A glutamate projects from a helix of the target, an EthD family reductase from a Dehalococcoidia bacterium, at the edge of a patch of proline, isoleucine and leucine. A 91-residue minibinder was modelled against this partly charged, partly nonpolar surface. All structures and binding outcomes described here were computed, and none was measured experimentally.

Target sequence: MLTDMKCLFVVMMDIDEDKEADFNRVYDEEHIPILLQVPGVIDAARFKTSTEGAPKYVAIYEVENADVPESDAFREASDIGEWAPKIRPFTKNRSRIIYERI

Starting binder sequence: QVLILVRKKGESKPPIVDPVNTKKPPYKFISQNRYYKVEGVFKKEGDKYKLNLKVYDKKTGKESEKDFELDAKKEESTVDLGDYTVIVKKR

Computed backbone of the complex, before any changes:
Amino acid sequence: MLTDMKCLFVVMMDIDEDKEADFNRVYDEEHIPILLQVPGVIDAARFKTSTEGAPKYVAIYEVENADVPESDAFREASDIGEWAPKIRPFTKNRSRIIYERI
Amino acid sequence: QVLILVRKKGESKPPIVDPVNTKKPPYKFISQNRYYKVEGVFKKEGDKYKLNLKVYDKKTGKESEKDFELDAKKEESTVDLGDYTVIVKKR
């Protein structure tokens, strides 16, 4: 429930057009599922936009607190699978922002 | 690196994804998300992978277990474990 969320980790990025299919596949089949297994990661969803001037893709993670995205477990999980060697080098305009509930 | 994915058939809930060490036999793992818990034992013997998986559904309390013998030369193998699809792939 939105009203129960304490902390969000928001990751935005673009991807080269010729890598977009692999980007979506690896993100959805490997990257997000692996990250959901990290202690303190509660839920996740991805969205895209057609708005000009913004990165096309966003991944939103519900996390227990602001320390979770910075944990060793989160960083190690983010390197598992094809994401690190095959996808990450082709990502652009990346931002990673932690938001806490007021 | 070899990944083992366990996905419940007919559902959109996140699968369990486990990286396994092909050089350290036997490799044992426990992984979970909010929906499932998976316990596994993985071993590479020559051109074969031997894999035992237990899958626990946190909503229903049902547990399923199966042994698999898979061709280690394949880039990807897909097998059934009751209500789950198991995919073993090289990454």

That glutamate, Glu30, initially formed a salt bridge with binder Lys89. Binder residues 14 to 17 lay along target Pro33, Ile34, Leu36 and Gln37, while binder Arg34 paired with target Asp43. Each variant was compared with the baseline, the best design up to that point.

Q32K with K89E ranked far worse, and the complex could not be modelled reliably. Binder Gln32 had only grazed target Leu36 and Gln37, whereas Lys89 had supplied the bridge to Glu30. Reversing that charge could have turned attraction into repulsion, although the two changes were not separated here.

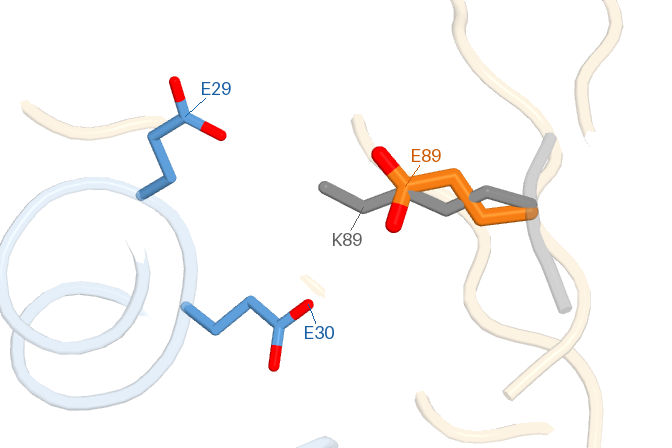
K89E overlaid on the baseline pose near target Glu29 and Glu30, with the old side chain gray, the new one orange and target residues blue. Only one of the repeated predictions is pictured each time, with dashes for its possible hydrogen bonds; the text counts only contacts that most of the models share.

P15Y also ranked far worse and left the binder's placement uncertain. Binder Pro15 had rested against target Pro33. Proline offers a compact nonpolar ring and restrains the backbone, so the bulkier tyrosine may have disturbed both the fit and the loop.

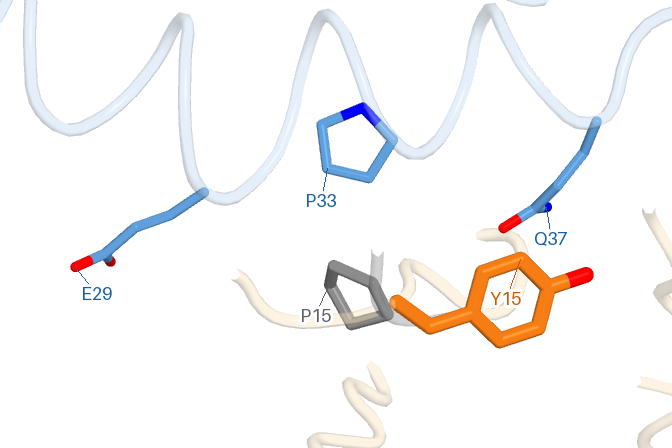
P15Y overlaid on the baseline pose, with target Glu29, Pro33 and Gln37.

The pairing of P25E and I30D ranked better and became the baseline. Neither binder position touched the target consistently before or after, so the contacts did not explain the gain.

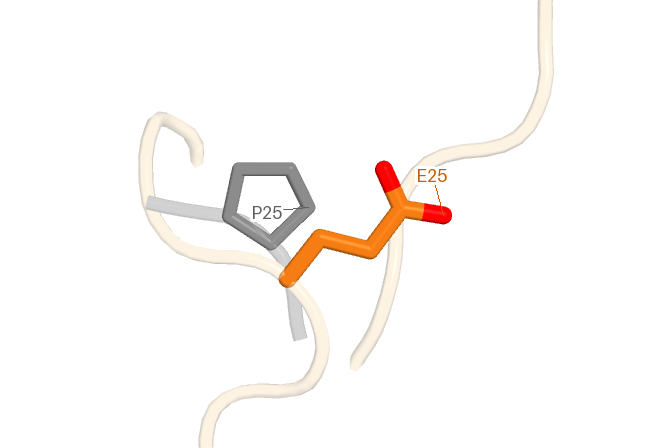
P25E, with no target residue near enough to be drawn.

P19Y was expected to help and was carried forward. Binder Pro19 had touched only target Ile80. The tyrosine kept that contact, added Glu30, Ile34 and Gly81, and hydrogen-bonded to Glu30, which lost its bridge to binder Lys89. An aromatic ring tipped with a hydroxyl plausibly suited a site where nonpolar surface adjoined a carboxylate.

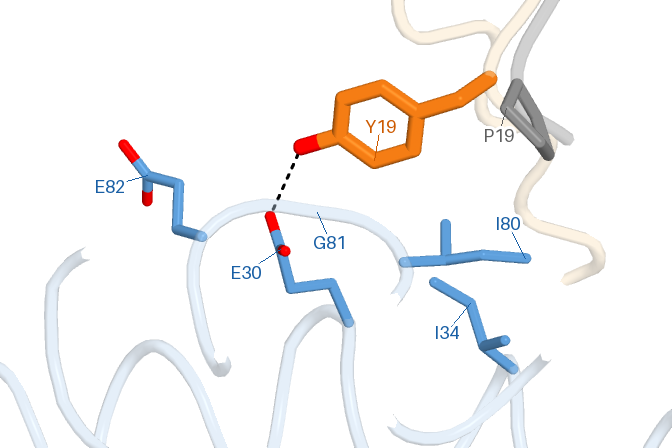
P19Y among target Glu30, Ile34, Ile80, Gly81 and Glu82.

Together, L5I and K23E ranked better, and both joined the baseline. Binder Leu5 had brushed target Glu29, while Ile5 made no lasting contact, and nor did either residue at position 23. Any benefit may have been indirect and could not be assigned to one change.

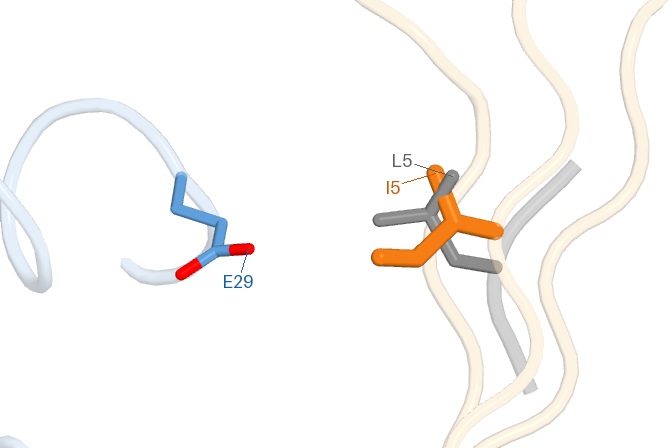
L5I beside target Glu29.

K89E, this time alone, ranked about the same and was not kept. Binder Lys89 now only skimmed target Glu29, and the glutamate that replaced it made no persistent contact. With Tyr19 engaging Glu30, the lysine had apparently become dispensable, which suggested that the cost of a charge reversal depended on its surroundings.

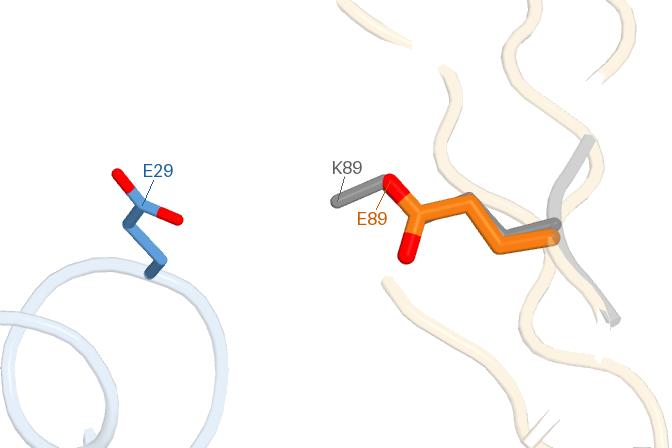
K89E near target Glu29.

K24N combined with Q32D was expected to hurt. Binder position 24 remained out of steady contact, and Asp32 touched target Leu36 and Gln37 as lightly as glutamine had. The contacts offered no clear explanation.

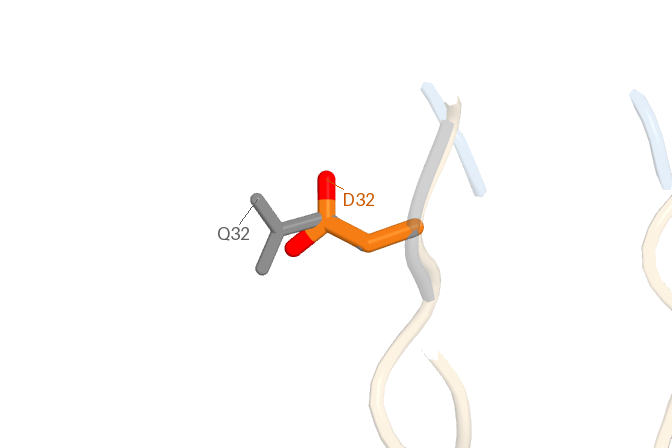
Q32D, with no target residue within drawing range.

A variant carrying Y19F and N33D ranked far worse and yielded no dependable binding arrangement. Phenylalanine lacked the hydroxyl through which binder Tyr19 had bonded to target Glu30. Aspartate, meanwhile, put a charge where binder Asn33 had lain against the nonpolar target Leu36. Either change could have been responsible.

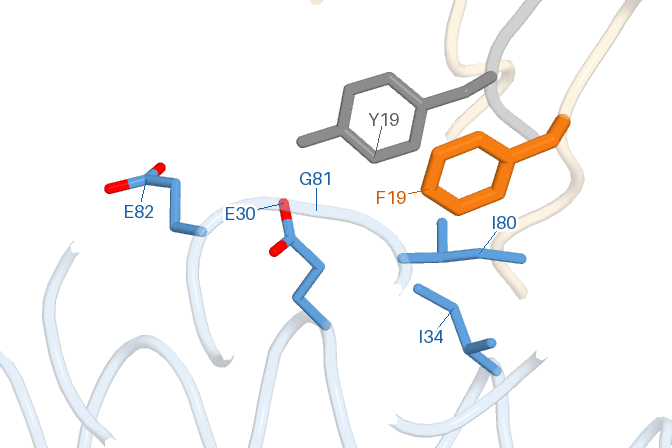
Y19F with target Glu30, Ile34, Ile80, Gly81 and Glu82.

L3A with P15S was expected to hurt considerably. Binder Leu3 had grazed target Glu30, and alanine lost that touch. Ser15 gave up the proline's contact with target Pro33 and only brushed Gln37, while binder Pro14 shifted from Leu36 to Glu29 and Pro33. A new hydrogen bond from binder Tyr35 to target Asp43 evidently did not compensate. Although the changes were not separated, a loss with small serine as well as large tyrosine hinted that proline's particular shape mattered.

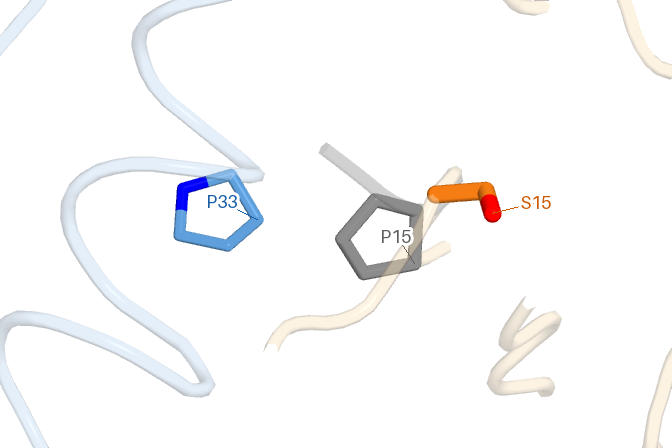
P15S beside target Pro33.

I16L and N33L jointly ranked far worse, with no trustworthy model of the complex. Binder Ile16 had leaned on target Gln37, and Asn33 on Leu36. Leucine favors strands less than isoleucine and lacks asparagine's polar amide, so either change might have altered the local backbone.

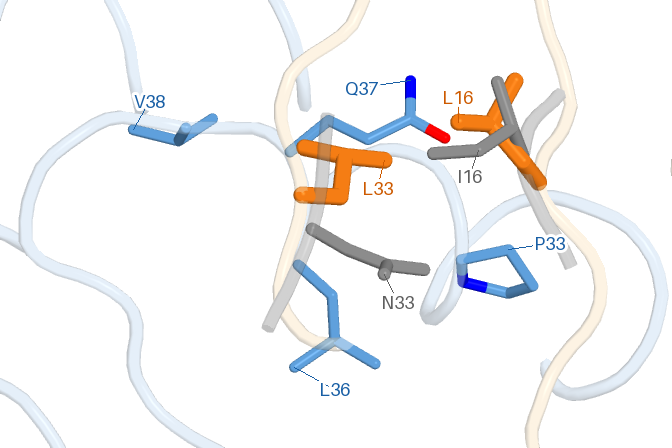
N33L and I16L overlaid on the baseline pose, with target Pro33, Leu36, Gln37 and Val38.

On its own, N33F ranked far worse, again leaving the binder's position unresolved. A nonpolar ring might have seemed a good partner for target Leu36, but it could not stand in for binder Asn33. Asparagine can adopt turn conformations that most residues resist, so its value may have lain in shaping the loop.

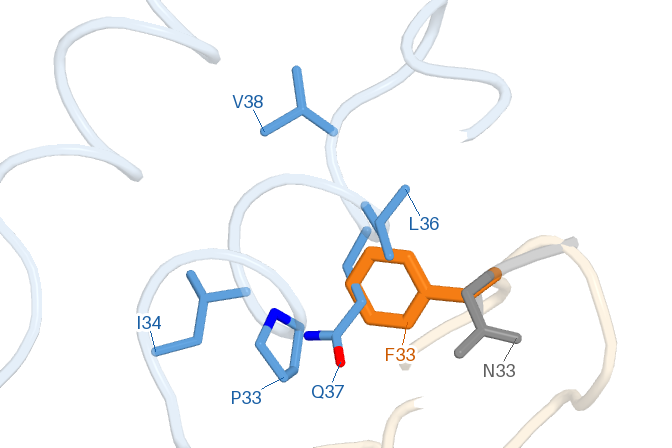
N33F overlaid on the baseline pose, with target Pro33, Ile34, Leu36, Gln37 and Val38.

G10S with V86L left the ranking essentially unchanged, and the baseline stood. Neither binder position, one in a loop and one in a strand, engaged the target consistently with its old or new residue.

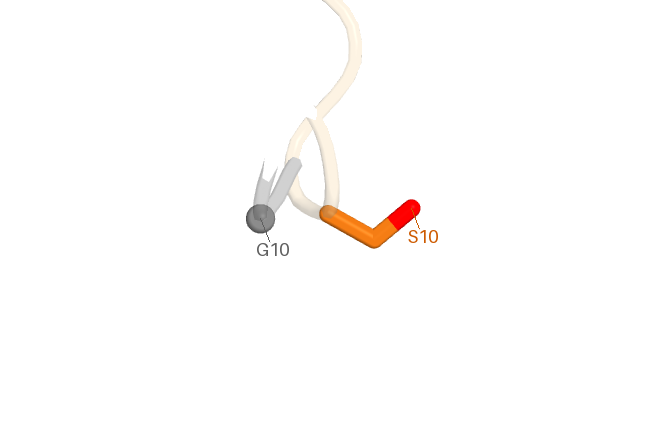
G10S, with no target residue close enough to appear.

R34S ranked about level with the baseline and was not adopted. The salt bridge from binder Arg34 to target Asp43 disappeared, but serine hydrogen-bonded to the backbone of target Ile42. Binder Tyr35 also settled against Asp43 and formed a hydrogen bond with it, so the new interactions may have offset the loss.

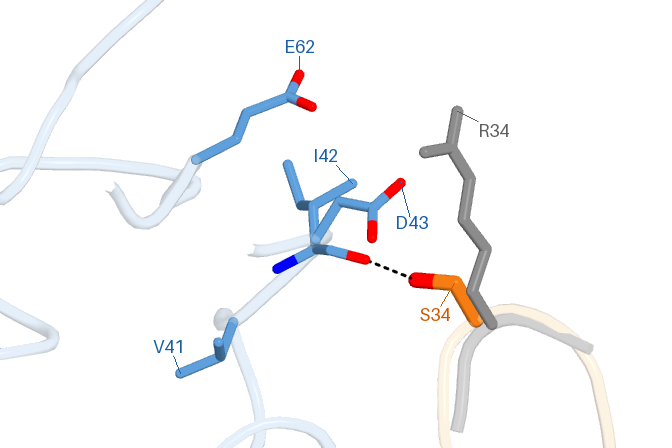
R34S with target Val41, Ile42, Asp43 and Glu62.

The combination of V17A and N33D ranked far worse. Binder Val17 had touched target Glu30, Pro33 and Ile34 and made a backbone hydrogen bond to Gln37, whereas alanine retained only Pro33. Binder Asp33 scarcely reached Leu36, and Ile16 lost Gln37. New contacts appeared, including a backbone bond from binder Gln32 to Gln37, but the strand carrying Ala17 seemed less well seated. Neither change could be blamed alone.

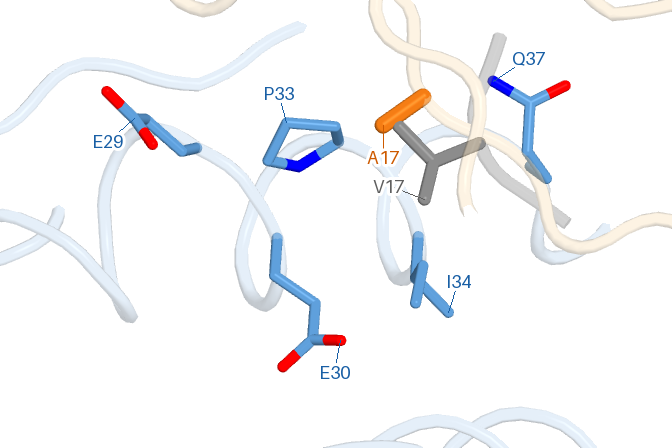
V17A with target Glu29, Glu30, Pro33, Ile34 and Gln37.

Q32L with N33H was expected to hurt badly, and no reliable arrangement of the two chains emerged. Both binder residues had lain by target Leu36, Gln32 only loosely. Leucine's share was unknown, but the result fitted the pattern at position 33, where charged, aliphatic and aromatic replacements had all accompanied large losses.

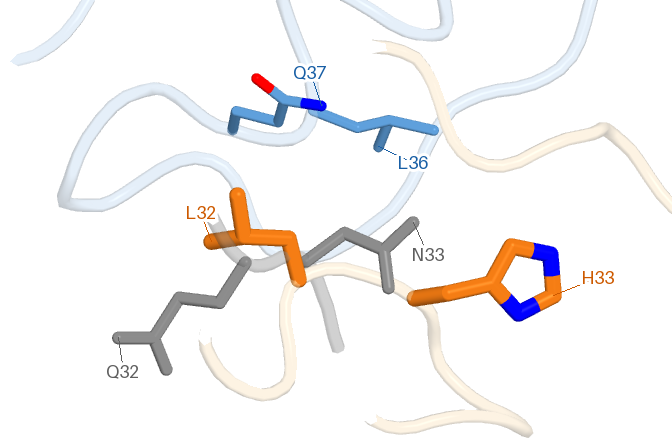
Q32L and N33H near target Leu36 and Gln37.

D18A ranked worse. Binder Asp18 had made a marginal contact with target Gln37, which alanine did not maintain. So faint a contact hardly explained the loss, and the aspartate may also have supported the strand between Val17 and Tyr19.

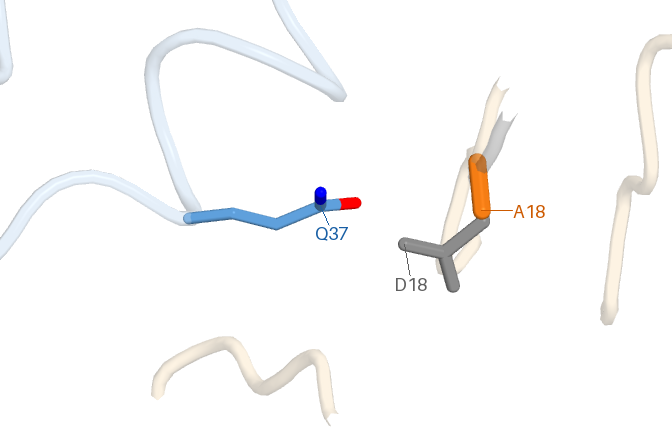
D18A beside target Gln37.

The best design overall carried L5I, P19Y, K23E, P25E and I30D. It ranked far better than the starting binder, and its interface was predicted with confidence.

Final binder sequence: QVLIIVRKKGESKPPIVDYVNTEKEPYKFDSQNRYYKVEGVFKKEGDKYKLNLKVYDKKTGKESEKDFELDAKKEESTVDLGDYTVIVKKR

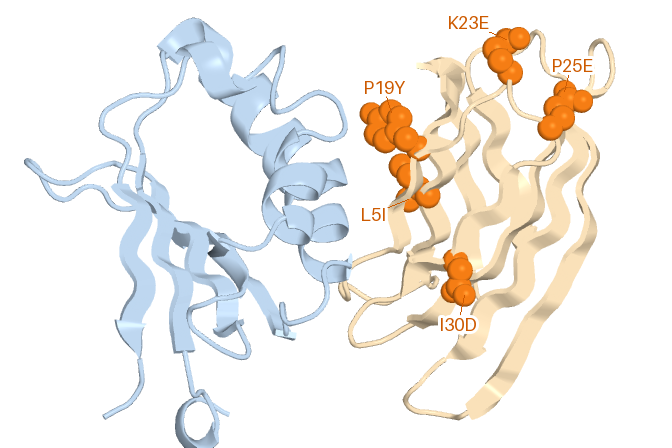
The final complex, with the target pale blue, the binder pale orange and side chains that differ from the start shown as orange spheres.

For this target, the predictions favored a binder strand laid closely along the helix from Glu30 to Gln37. Binder Val17 supplied branched nonpolar bulk against Pro33 and Ile34 and a backbone bond to Gln37. Binder Tyr19, the only improvement isolated as a single change, offered a ring to Ile34, Ile80 and Gly81 and a hydroxyl to Glu30. Around these, the preferred binder kept compact prolines at 14 and 15 against target Leu36 and Pro33, Ile16 and Asp18 beside Gln37, and the small, neutral Asn33 against Leu36.

Charged partners at the edges appeared more negotiable. Binder position 34 accepted arginine or serine, and position 89 tolerated glutamate in a design containing Tyr19. Binder Arg91 bridged target Glu30 and Glu82 despite the nearby Arg25, but was never varied. The predictions argued most clearly against adding bulk at binder positions 15 and 33 or trimming Asp18 to alanine and, on the weaker evidence of paired changes, against shrinking Val17 or removing the hydroxyl of Tyr19.